A protein surface that mixes exposed hydrocarbon with charged groups poses a double problem: a partner has to cover the nonpolar part while compensating the polar groups for any water they lose. One such site, largely helical, lay on a TusA family sulfurtransferase from Sphingosinicellaceae, the target of an 81-residue minibinder. All structures and binding outcomes described here were computational estimates, and none was measured.

Target sequence: MPQAENTHEKQAHRVDARGMRCPLPVLRLRRLAEEVGGGVIELLATDPAARTDVPAFCAQKGWTLESVTEQPDGATLYRVKLG

Starting binder: MLIITLERDGETLDIVIRRLSKNSPGFAAIYDDNGEEIAFVSIRPRSGLSFNESVAYELSELFKEGVLSEEEMRKVRRALQ

Modelled complex:
């Protein structure tokens, strides 16, 4: 049973990229960011390369990587503030 | 990692550019709207060129092969400035 995070944001959007190999998690993040245009996106990924790719992509876009949180199922949650 | 996104007939192409280290080749790969890789090139270090100039050089070879249009290559060069 996953532990609940008591940090729900009304404008947080989530993309589930577990099981996808890089660069696909970052490409899914990019697409959702273009669709929503702002706010916060939470990306779930299991490929260890995302630990390097997500911060690098955030730096390219000028976005803030607010947190990187390990999940009970072994995935990593990347919380990204757009803009 | 650098991603250049192009629009092609209502779909997207993503050019994913990786620089692994100063002394290793980088890579560029092009992904279609379904996330499928449709092209791949190594970005080899070249004397007298920056990394971005080497990227532009290698992507210009894909343009010569018909993988990228002239307009797409112009957008790539602008993104690499």
């Amino acid at each position: 049973m996953p532990q609940a995070e008591n940090t729900h944001e009304k404008q947080a959007h989530r993309v589930d990229a577990r099981g996808m190999r890089c660069p696909l998690p970052v490409l899914r993040l990019r697409r959702l960011a273009e669709e929503v245009g702002g706010g916060v996106i939470e990306l779930l990924a299991t490929d260890p390369a995302a630990r390097t790719d997500v911060p690098a992509f955030c730096a390219q876009k000028g976005w803030t990587l607010e947190s990187v949180t390990e999940q009970p199922d072994g995935a990593t949650l990347y919380r990204v503030k757009l803009g | 990692m650098l991603i250049i996104t192009l629009e092609r007939d209502g779909e997207t192409l993503d050019i994913v550019i990786r620089r692994l280290s100063k002394n290793s080749p980088g890579f560029a790969a092009i992904y279609d709207d379904n996330g499928e890789e449709i092209a791949f090139v190594s970005i080899r270090p070249r004397s007298g060129l920056s990394f971005n100039e080497s990227v532009a050089y290698e992507l210009s070879e894909l343009f010569k092969e018909g993988v990228l249009s002239e307009e797409e290559m112009r957008k790539v060069r602008r993104a690499l400035q």

In the starting model, binder residues M1, I3, V16 and Y31 covered a nonpolar patch formed by target P23, V26, L27 and F57. Around it, binder D14, R18 and D33 made salt bridges with target R30, D53 and R31, respectively. Each variant carried substitutions in the binder and was compared with its parent, the best design so far, here called the incumbent.

The first substitution, I to V at position 3, was predicted to improve binding, and this variant became the incumbent. Like isoleucine, valine on the first strand lay against target L27 and F57 and made a backbone hydrogen bond to Q60. The smaller branched side chain may have fitted more easily, although the unchanged contacts did not explain the gain.

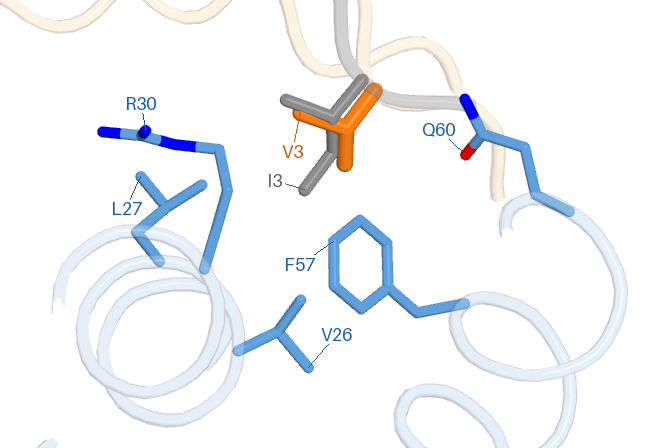
I to V at position 3, with the old side chain gray, the new one orange, and target V26, L27, R30, F57 and Q60 blue. In every panel, a dashed line is a polar contact in that particular model; the text counts only contacts that most of the models share.

A variant combining R to Y at position 18 with N to L at position 34 scored about level with the incumbent and was not kept. On the second strand, tyrosine replaced the salt bridge to target D53 with a hydrogen bond and packing, and binder M1 gained contact with target P23, perhaps an even trade. Loop position 34 had no steady partner either way.

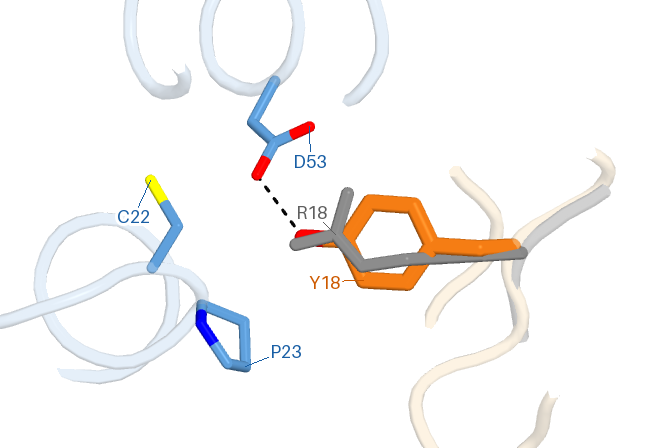
R to Y at position 18, near target C22, P23 and D53.

Changing L to S at position 2 and D to I at position 33 gave a poorer predicted binder. Serine still touched target Q60, but isoleucine in the loop lost the backbone hydrogen bond to target R31 and only grazed that residue. Hydrocarbon was plausibly a poor partner for arginine, though either substitution could have been responsible.

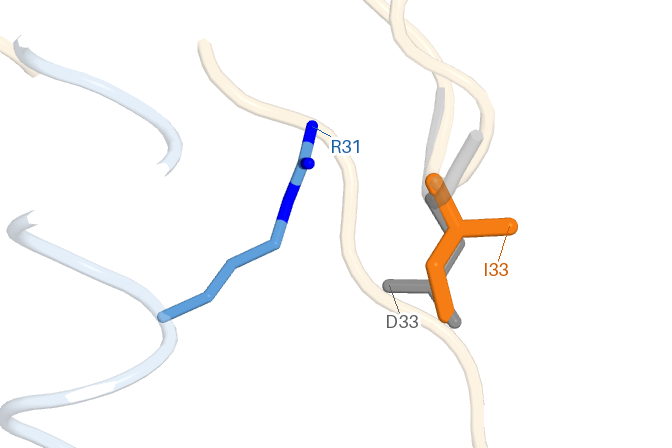
D to I at position 33, beside target R31.

On its own, D to S at position 33 scored below the incumbent. The backbone hydrogen bond to target R31 survived, which suggested that aspartate's negative charge was useful near the arginine, even though this incumbent showed no steady salt bridge there.

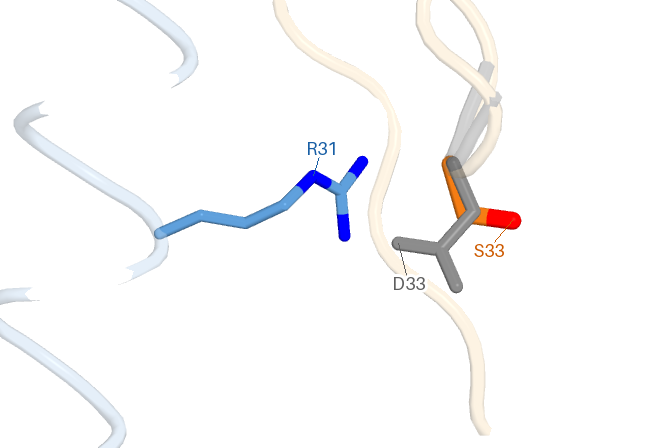
D to S at position 33, beside target R31.

Together, M to Q at position 1 and R to S at position 18 were predicted to impair binding severely. The variant could not be placed reliably on the target. Methionine had rested against target V26 and D53, and arginine had paired with D53, so nonpolar cover and charge pairing may both have suffered.

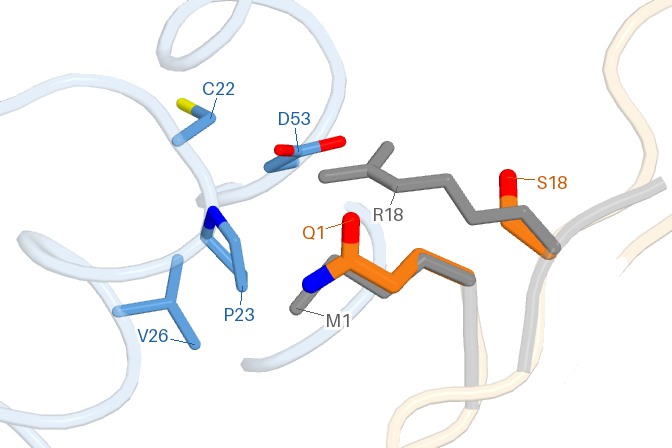
M to Q at position 1 and R to S at position 18, overlaid on the incumbent's pose near target P23, V26 and D53.

The pairing of L to Q at position 2 with D to Y at position 14 scored far below the incumbent, and no dependable complex emerged. On the second strand, D14 had lain against target L27 and R30 while balancing the arginine's charge. A bulky neutral ring could not supply that salt bridge, although its effect was not separated from that of the glutamine.

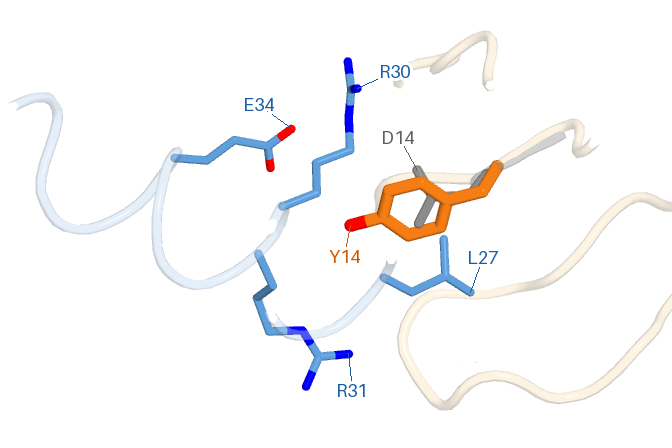
D to Y at position 14, among target L27, R30, R31 and E34.

Substituting M to S at position 1 and L to A at position 2 produced a much poorer predicted binder, whose bound position was uncertain. Both side chains became shorter, presumably withdrawing surface that had met target V26, D53 and Q60.

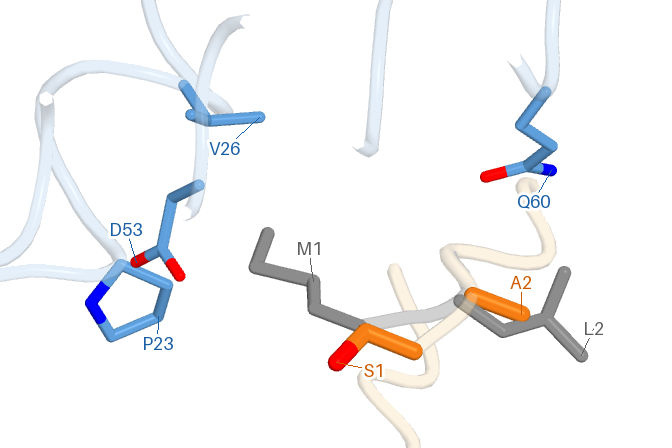
M to S at position 1 and L to A at position 2, overlaid on the incumbent's pose near target V26, D53 and Q60.

With D to S at position 14 and N to D at position 34, predicted binding was greatly impaired. Serine still reached target L27 but gave up both packing and the salt bridge with R30, and binder T5 also stopped packing against that arginine. Binder D34 merely brushed target R28, while M1 gained contact with target P23. The loosening around R30 was the likeliest cause.

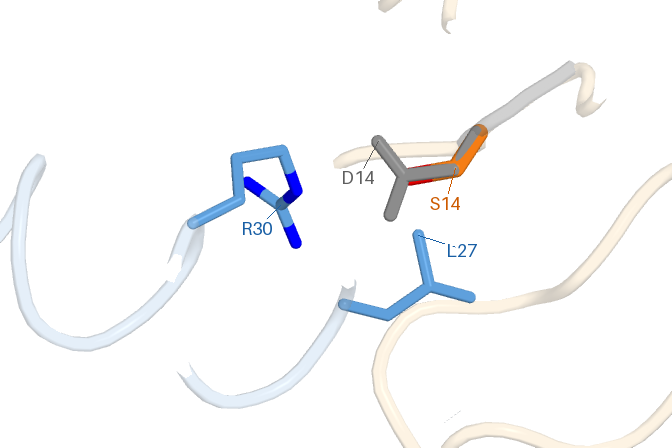
D to S at position 14, beside target L27 and R30.

A variant carrying V to I at position 3 and D to E at position 14 scored far below the incumbent and yielded no trustworthy pose. Isoleucine had already proved less favorable than valine, but the starting design had accommodated it. Since glutamate kept the charge and added a methylene, the result hinted that pairing with target R30 also depended on side-chain length.

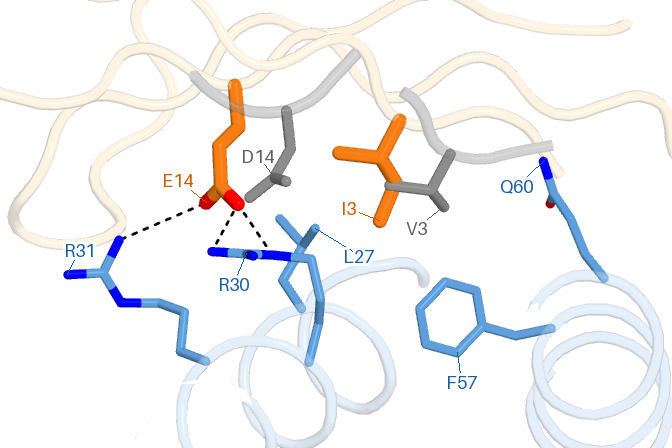
V to I at position 3 and D to E at position 14, with target L27, R30, F57 and Q60.

Introducing M to Y at position 1 and T to Y at position 12 made a far poorer predicted binder. In the incumbent, M1 had met target V26 and D53, and T12 on the second strand had hydrogen-bonded to target R30. Either ring might have crowded the interface, but the modelled arrangement was too uncertain to tell.

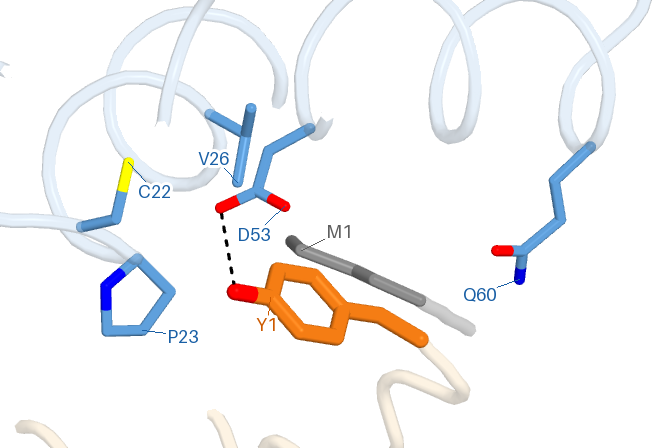
M to Y at position 1, near target P23, V26 and D53.

The combination of L to F at position 2 and T to A at position 12 was predicted to improve binding greatly, and it became the new incumbent. Phenylalanine lay against target Q60, as leucine had, while alanine surrendered the hydrogen bond to target R30 and scarcely reached it. The ring may have offered the glutamine a broader face, or alanine may have left R30 more room beside binder D14. Neither substitution could be credited alone.

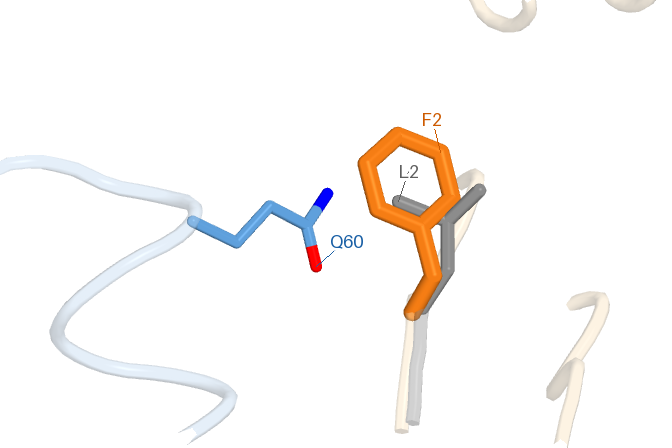
L to F at position 2, beside target Q60.

Changing P to S at position 25 and S to F at position 42 left predicted binding about the same, and the incumbent stood. These positions, in a loop and on the fourth strand, made no persistent contact with the target before or after.

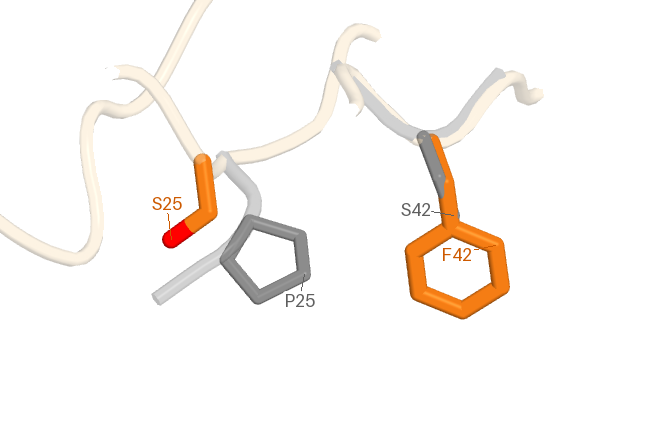
P to S at position 25 and S to F at position 42, with no target residue near enough to draw.

The variant with I to V at position 30 scored on a par with the incumbent and was not adopted. Although it adjoined the binder's interface residue Y31 on the third strand, neither side chain engaged the target steadily.

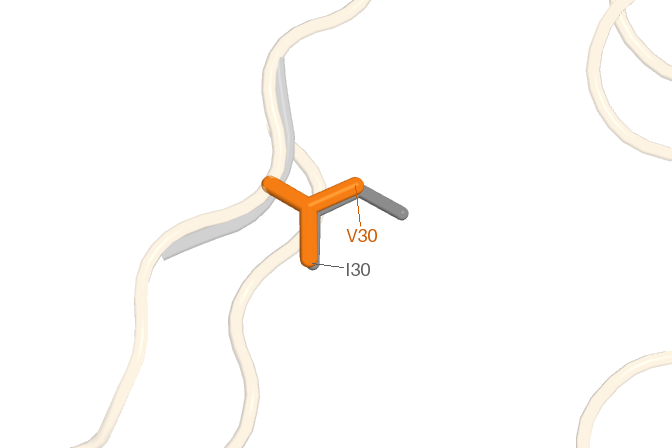
I to V at position 30, with no target residue close enough to show.

When S to F at position 42 was joined by P to A at position 45, predicted binding was again essentially unchanged, and neither was retained. Both sites stayed outside the interface, where added bulk and a freer loop apparently mattered little.

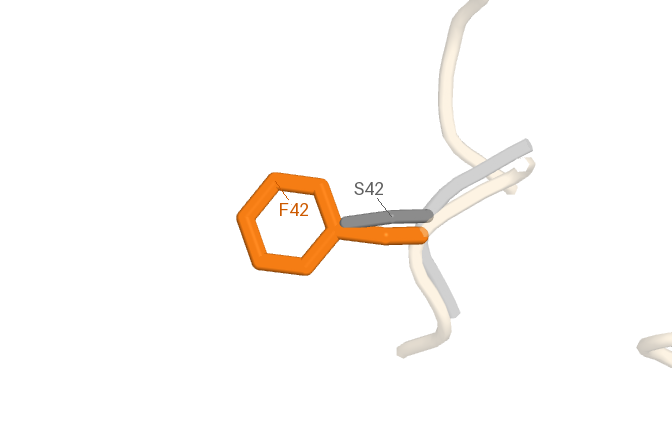
S to F at position 42, with no target residue within drawing range.

Taken alone, M to Y at position 1 was predicted to impair binding sharply, leaving no convincing bound arrangement. The incumbent's methionine had nestled among target P23, V26 and D53. Its slender, flexible chain probably followed that surface in a way that a rigid phenol ring could not.

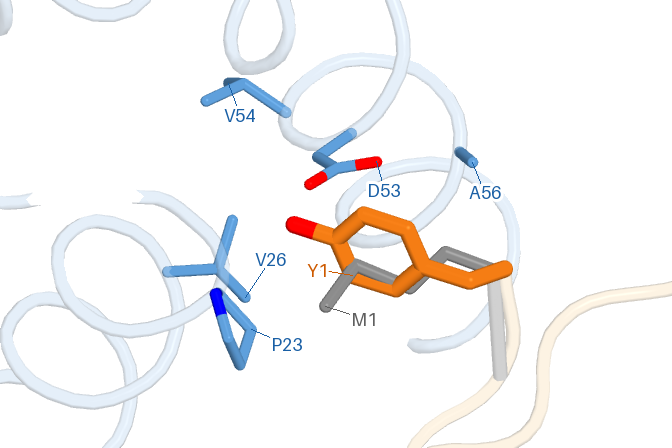
M to Y at position 1, overlaid on the incumbent's pose near target P23, V26, D53, V54 and A56.

Combining F to L at position 2 with D to R at position 33 gave a much poorer predicted binder. Leucine maintained contact with target Q60, but arginine lost the backbone hydrogen bond and salt bridge that D33 made to target R31 in this incumbent. Repulsion between like charges was a reasonable explanation, and removal of the phenyl ring may have added to the cost.

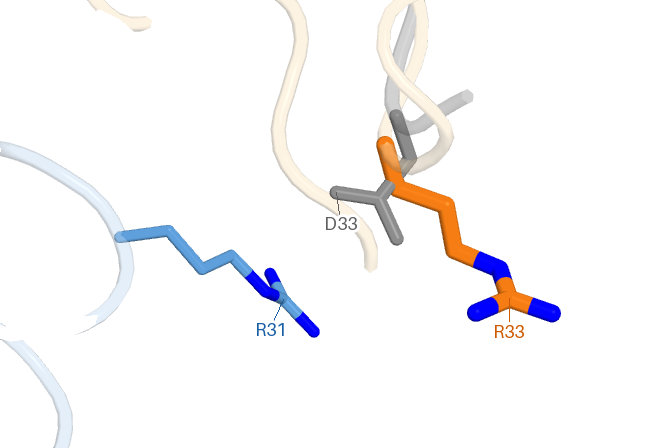
D to R at position 33, beside target R31.

A variant bearing V to Q at position 16 and R to T at position 18 scored far below the incumbent, and its placement was unresolved. Valine had covered target P23 and L27, a poor setting for a polar amide, while threonine lacked arginine's reach and charge for target D53. Either mismatch on the second strand could have contributed.

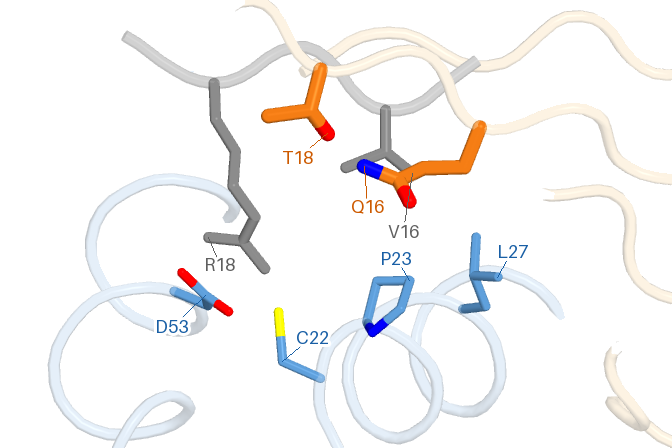
V to Q at position 16 and R to T at position 18, near target P23, L27 and D53.

The substitutions P to A at position 45 and S to P at position 47 made no appreciable difference to predicted binding, so the incumbent remained. They shifted a proline within a loop, and neither position held a steady contact with the target in either form.

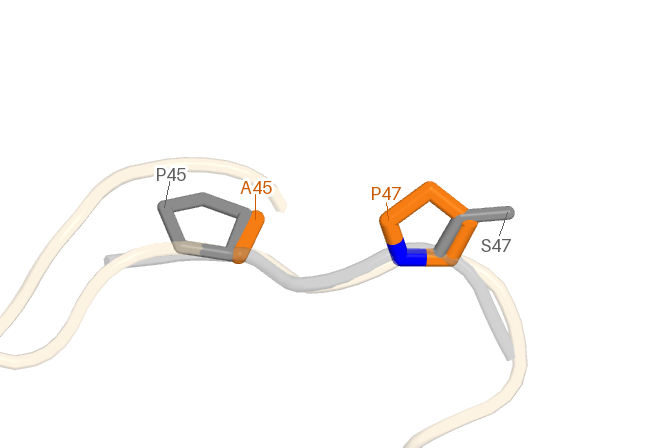
P to A at position 45 and S to P at position 47, with no target residue near enough to draw.

The best design overall carried L to F at position 2, I to V at position 3 and T to A at position 12. It was a far better predicted binder than the starting design, and its interface was modelled with confidence.

Final binder: MFVITLERDGEALDIVIRRLSKNSPGFAAIYDDNGEEIAFVSIRPRSGLSFNESVAYELSELFKEGVLSEEEMRKVRRALQ

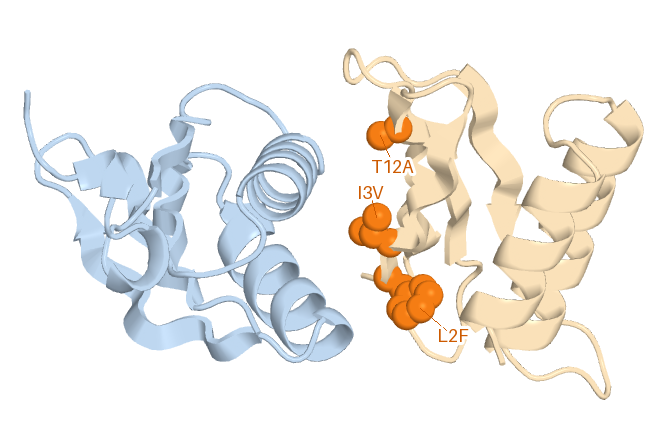
The final complex, with the target pale blue, the binder pale orange, and side chains that differ from the start as orange spheres.

For this target, the predictions favored closely fitted nonpolar cover: flexible M1 against target P23, V26 and D53, compact V3 against target F57, and V16 and Y31 over target P23 and L27. Target Q60 received a backbone hydrogen bond from V3 and packing from F2, whose ring was favored in combination with a small alanine at position 12. Around this core they favored complementary charge, with short, acidic D14 joining T5 at target R30, and D33 facing target R31. Binder R18 paired with target D53, although a hydrogen-bonding tyrosine was tolerated there in one combination.

The clearest things to avoid were tyrosine at position 1 and loss of the acid at position 33. Paired substitutions also argued against replacing D14, placing polar side chains at positions 1 or 16, and shortening position 18, while substitutions confined to sites outside the interface offered no predicted gain.